Editing a helical minibinder against a Bursaphelenchus cystatin

The starting design is a 64-residue minibinder that lays two helices against its target, a cystatin domain-containing protein from Bursaphelenchus. Every structure and binding effect described here is predicted by computation, not measured.

Target sequence: MVGGAMCGGYTEQDPNSAEFKPWVEKAVHNYNKQANHANLHRLVKVHSLHTQVVAGTNYKIKFDVGETNKKNNGNEQINGDEDVSNVKTVTAVIFHQPWTNTEEYKFE

Starting design: SPKARLAAYEMIWIYIQLQKNAARQRIREKGGEAAAGDERELNRLTSATEIIERLLVPADKAAQ

On the binder's first helix, W13 rests against target G56 and W99, while I14, Q17 and L18 gather around target V53, with I14 also reaching V54. Farther along, binder N21 hydrogen-bonds to target Q13, and binder R24 forms a salt bridge with target E19 and leans on F20. The second helix brings E53, L56, V57, P58 and K61 to the target loop of P98, W99 and T100. Each mutant is made from the working design, the best so far, and compared with it.

What happens with E to D at position 10, where the binder's glutamate grazes target A55? Predicted binding is reduced. The aspartate only brushes target W99, and binder I14 loses target V54. A shorter acid probably suits these nonpolar surroundings less well.

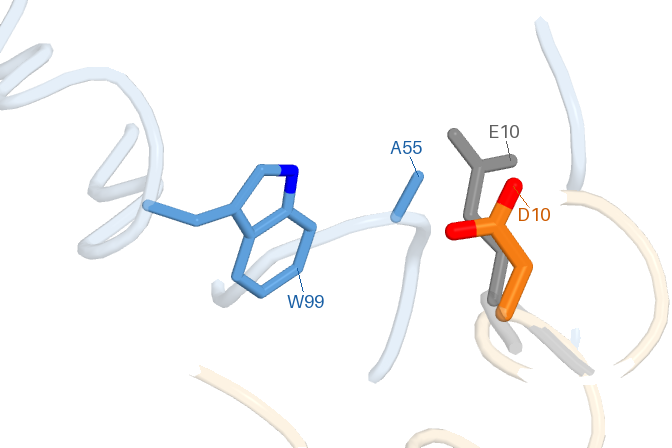
E to D at position 10 near target A55 and W99, with the old side chain gray, the new one orange and target residues blue. Here and below, any dashes link polar atoms that lie close in one sampled model; the text counts only contacts that most of the models share.

How does N to T at position 21 fare, given the asparagine's hydrogen bond to target Q13? The mutant is inferior by the score. Threonine rests on target T11 without that bond, and binder E53 leaves target W99. The amide likely offers a reach and geometry that a short hydroxyl cannot match.

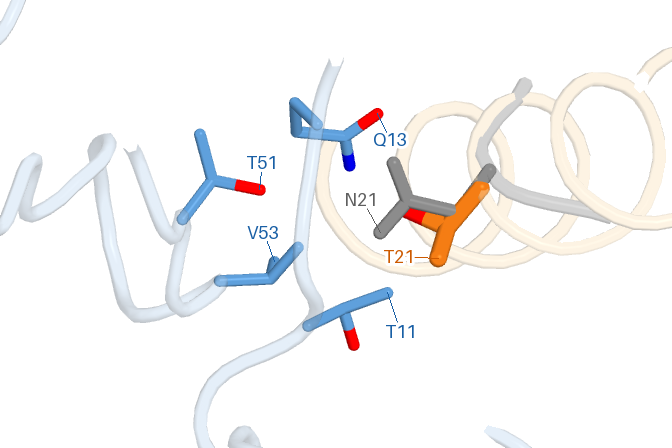
N to T at position 21, with target T11, Q13, T51 and V53.

What comes of L to V at position 56, whose leucine lies against target W99? Predicted affinity decreases sharply. Valine still meets W99, and binder E10 and W13 gain contacts with that loop, but binder I14 loses target V53 and V54, and binder E53 loses W99. The shorter side chain may change how the helices sit, at the expense of the valine patch.

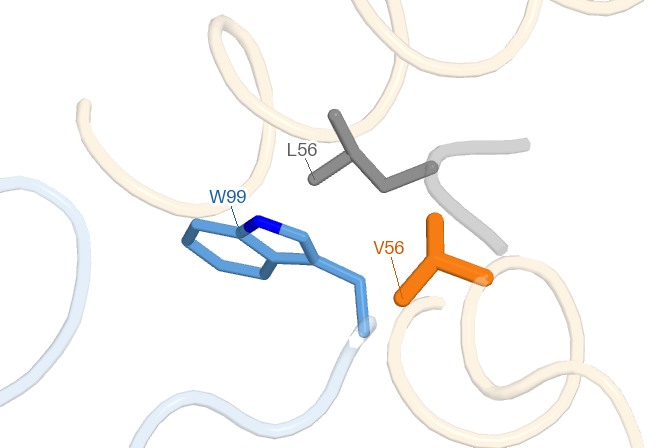
L to V at position 56, beside target W99.

What about E to I at position 10 together with V to K at position 57? The glutamate skims target A55, and the valine touches target W99. The modelled interface improves, and both edits enter the working design. Isoleucine settles against A55 and lysine keeps the contact with W99, though binder E53 gives up its own. A nonpolar residue plausibly suits alanine, and lysine's long carbon chain can lie along an aromatic ring, but neither edit can be credited alone.

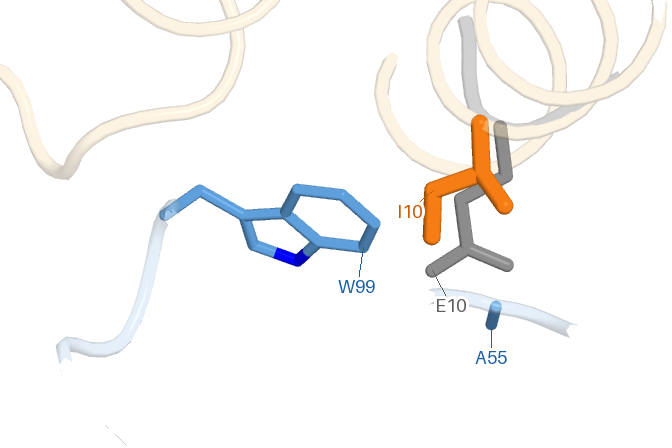
E to I at position 10, with target A55 and W99.

What is the effect of W to L at position 13, where the binder's tryptophan spans target G56 and W99? It is computed to be strongly unfavorable. Leucine keeps W99 but misses G56, and a new hydrogen bond from binder Q17 to target T57 does not compensate. Glycine leaves backbone exposed, which a broad, flat ring probably covers better.

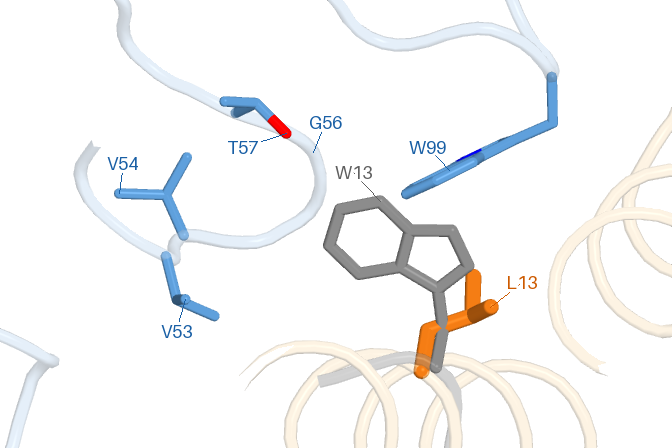
W to L at position 13, among target V53, V54, G56, T57 and W99.

How does the design respond to L to Q at position 18, a leucine in contact with target V53? Predicted binding is essentially unchanged, and leucine stays. Glutamine finds no lasting partner, which suggests that this contact adds little while binder I14 and Q17 also cover V53.

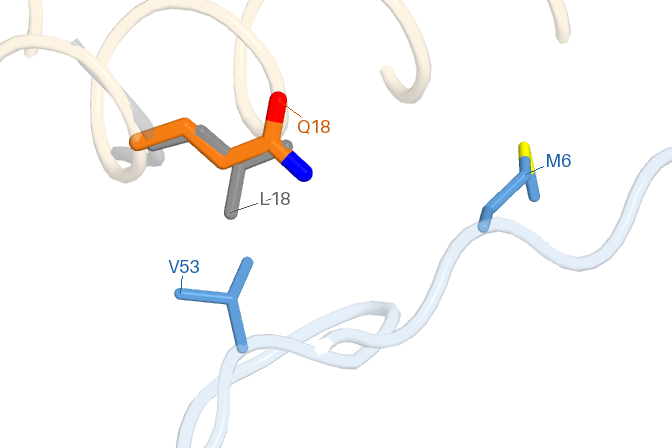
L to Q at position 18, with target M6 and V53.

What follows from W to F at position 13 combined with R to I at position 24? The tryptophan covers target G56 and W99, and the arginine engages target E19 and F20. Predicted affinity decreases, and the binder shifts on the target. Phenylalanine keeps both of tryptophan's partners, while isoleucine meets target T11 instead of arginine's. Binder K20 pairs with E19 and binder R28 touches target E12, but binder I10 and I14 come away from target V53, V54 and A55. That lost packing may be the cost, and either edit could be responsible.

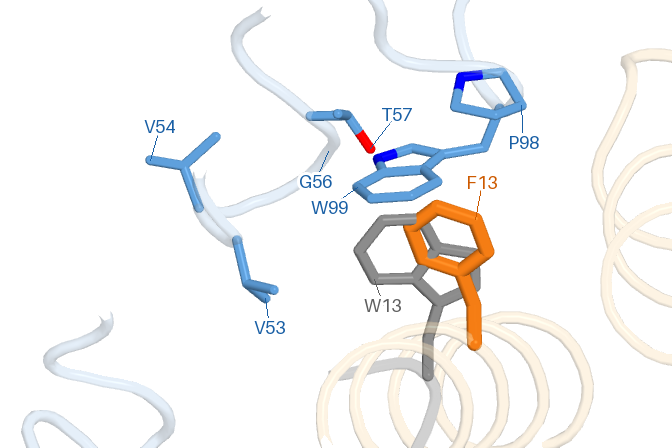
W to F at position 13, with target V53, V54, G56, T57, P98 and W99.

What does R to W at position 24 do, replacing the arginine that bridges to target E19 and rests on F20? The modelled interface deteriorates. Tryptophan hydrogen-bonds to target Q13 and the E12 backbone, and lies against Q13 and D14. Binder K20 and R28 form salt bridges with target E19 and E12, while binder I10 loses target A55. The new contacts apparently do not replace arginine's combination of charge and packing.

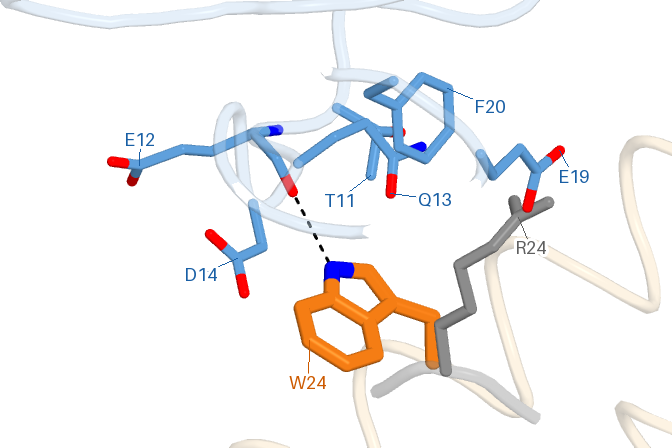
R to W at position 24, with target T11, E12, Q13, D14, E19 and F20.

How do I to E at position 14 and R to E at position 24 work together? The isoleucine sits on target V53 and V54, and the arginine on target E19 and F20. The pair is computed to be unfavorable. Binder E14 hydrogen-bonds to the backbone of target M6 and A55 and touches both, along with V53, and binder W13 gains target P98. Binder E24, however, puts a negative charge beside target E19. Repulsion is a likely cause, though an acid on the valine patch may also contribute.

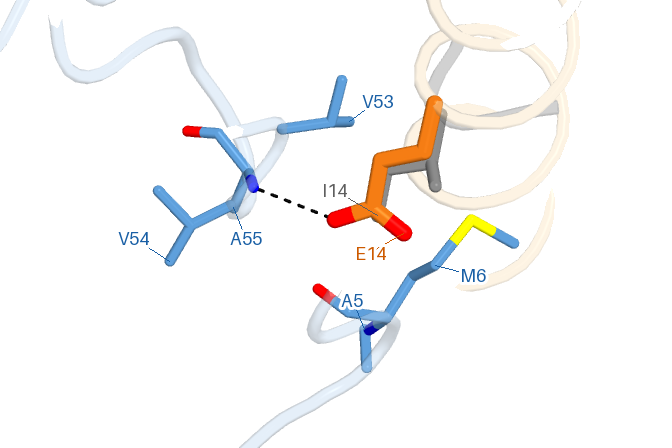
I to E at position 14, with target A5, M6, V53, V54 and A55.

What results from R to Q at position 28, where arginine only brushes target E12 and Q13? Predicted affinity is about the same, and the edit is not kept. Glutamine makes no persistent contact, so this position seems peripheral.

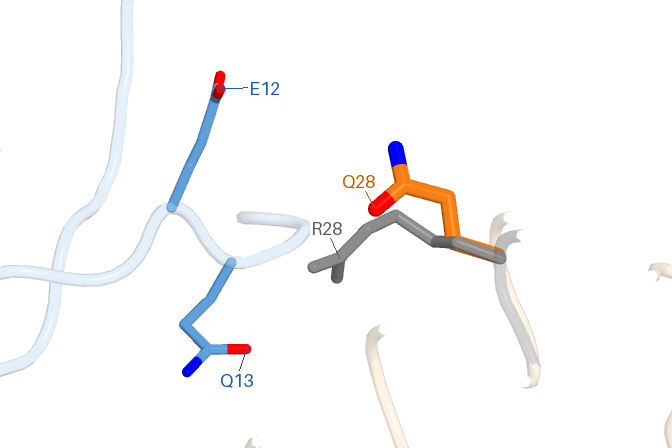
R to Q at position 28, near target E12 and Q13.

Where does E to F at position 53 lead, with the glutamate now resting on target P98? This mutant is inferior by the score. Phenylalanine reaches both P98 and W99, but binder K57 loses W99. The ring may simply displace a useful neighbor.

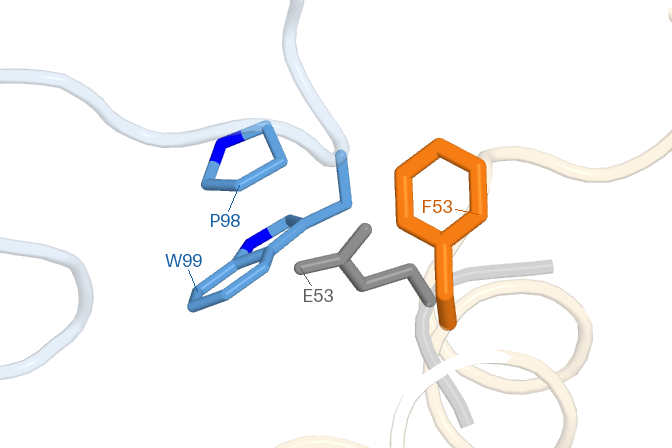
E to F at position 53, beside target P98 and W99.

What happens with D to E at position 60, an aspartate with no regular contact on the target? Predicted binding is improved, and this mutant becomes the working design. Glutamate lies against target W99 and T100, so its extra methylene probably supplies the reach needed for the loop. In this design, binder I10 also touches W99.

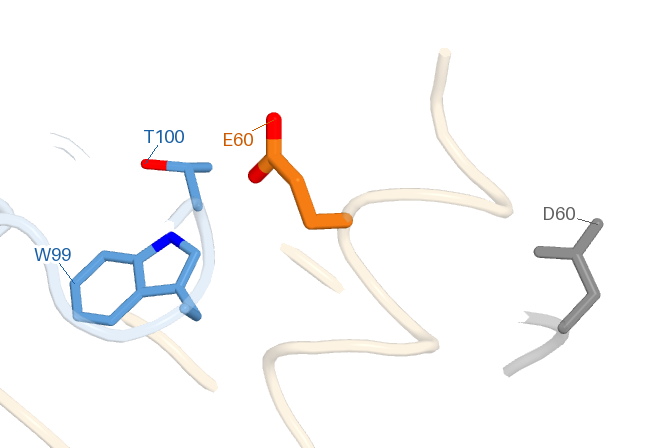
D to E at position 60, with target W99 and T100 and the old binder laid onto the new pose.

And E to G at position 60, where that glutamate meets target W99 and T100? Predicted affinity decreases. Glycine makes no stable contact, and binder I10 loses W99. This fits a need for side-chain length, though glycine may also loosen the helix.

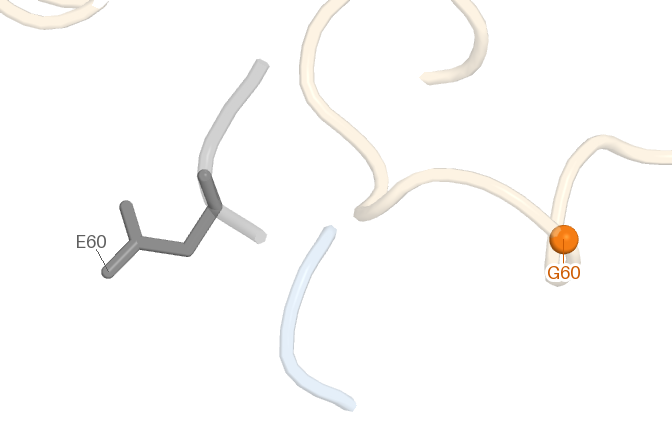
E to G at position 60, with the old binder laid onto the new pose and no target residue close enough to draw.

What about I to Y at position 10 with L to Y at position 56? The isoleucine touches target A55 and W99, and the leucine W99. The modelled interface deteriorates markedly. Binder Y10 keeps only A55 and binder Y56 still meets W99, while binder I14, L18 and E60 lose target V54, V53 and W99, respectively. The bulky rings may disturb the fit, although their shares cannot be separated.

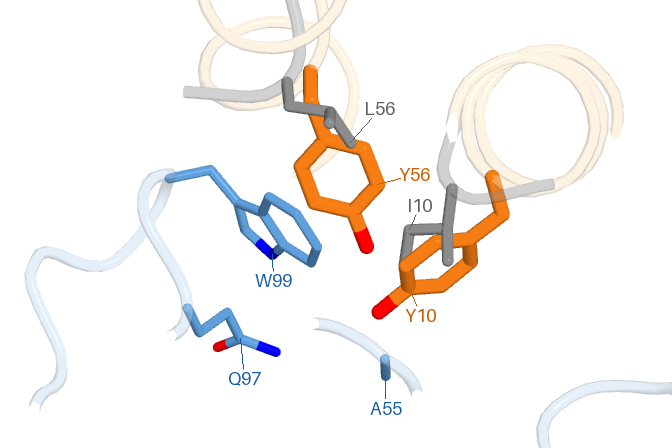
I to Y at position 10 and L to Y at position 56, with target A55, Q97 and W99.

How does I to L at position 10 fare alongside K to I at position 20? The isoleucine spans target A55 and W99, and the lysine grazes target E19. Predicted binding is reduced. Leucine retains only W99, and binder I20 has no consistent partner. Binder I14 also loses target V54, and binder K57 loses W99. Altered branching at 10 or the missing charge at 20 could explain it.

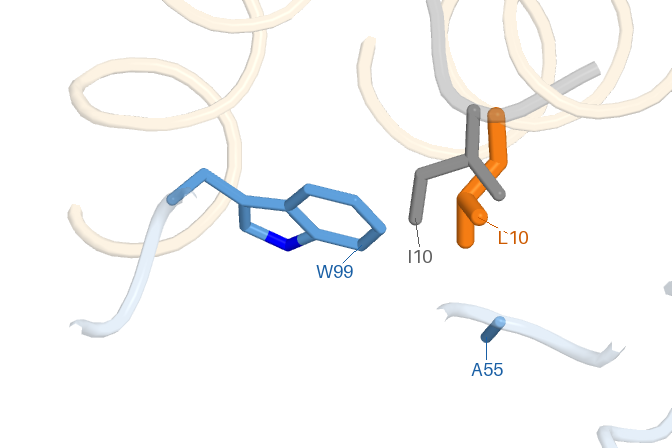
I to L at position 10, with target A55 and W99.

What comes of K to L at position 20 plus E to F at position 53? The lysine lightly touches target E19, and the glutamate rests on target P98. The mutant is far inferior by the score. Leucine holds no contact, while phenylalanine again meets P98 and W99. Losing a positive charge near E19 may add to the penalty seen earlier with phenylalanine, but the contacts do not explain so large a drop.

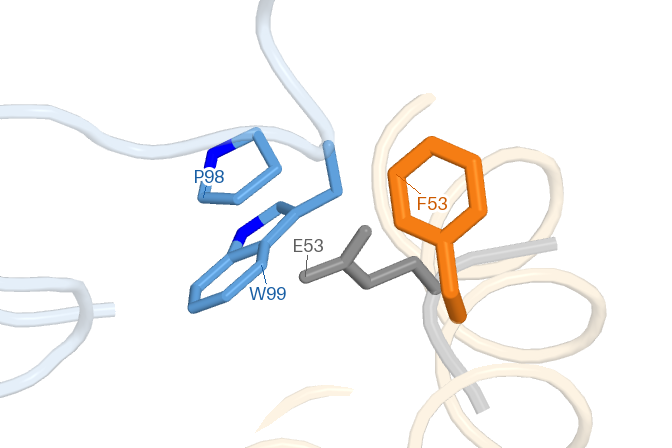
E to F at position 53, with target P98 and W99.

The best design overall carries E to I at position 10, V to K at position 57 and D to E at position 60. Its predicted binding is greatly improved over the start, and its interface is modelled with confidence.

Final design: SPKARLAAYIMIWIYIQLQKNAARQRIREKGGEAAAGDERELNRLTSATEIIERLLKPAEKAAQ

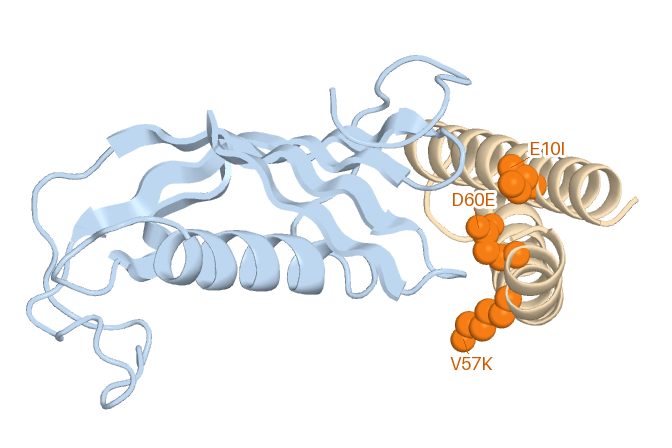
The final complex, with the target pale blue, the binder pale orange and side chains that differ from the start as orange spheres.

The predictions favor a binder that surrounds target W99 while staying seated on target V53 through G56. That means a broad tryptophan at binder position 13, leucine at 56 and a glutamate long enough to reach the loop at 60. Isoleucine at 10 and lysine at 57 are favored as a pair, with nonpolar I14 and Q17 covering the valine patch. Toward target Q13 and E19, the predictions prefer a hydrogen-bonding asparagine at binder position 21 and arginine at 24, and perhaps lysine at 20. Binder positions 18 and 28 tolerate glutamine.

They argue against shrinking binder residues 13, 56 or 60, against phenylalanine at 53 or paired tyrosines at 10 and 56, and probably against an acid facing target E19. New contacts are not enough on their own, since several mutants gain some, give up packing elsewhere and are predicted to bind less well.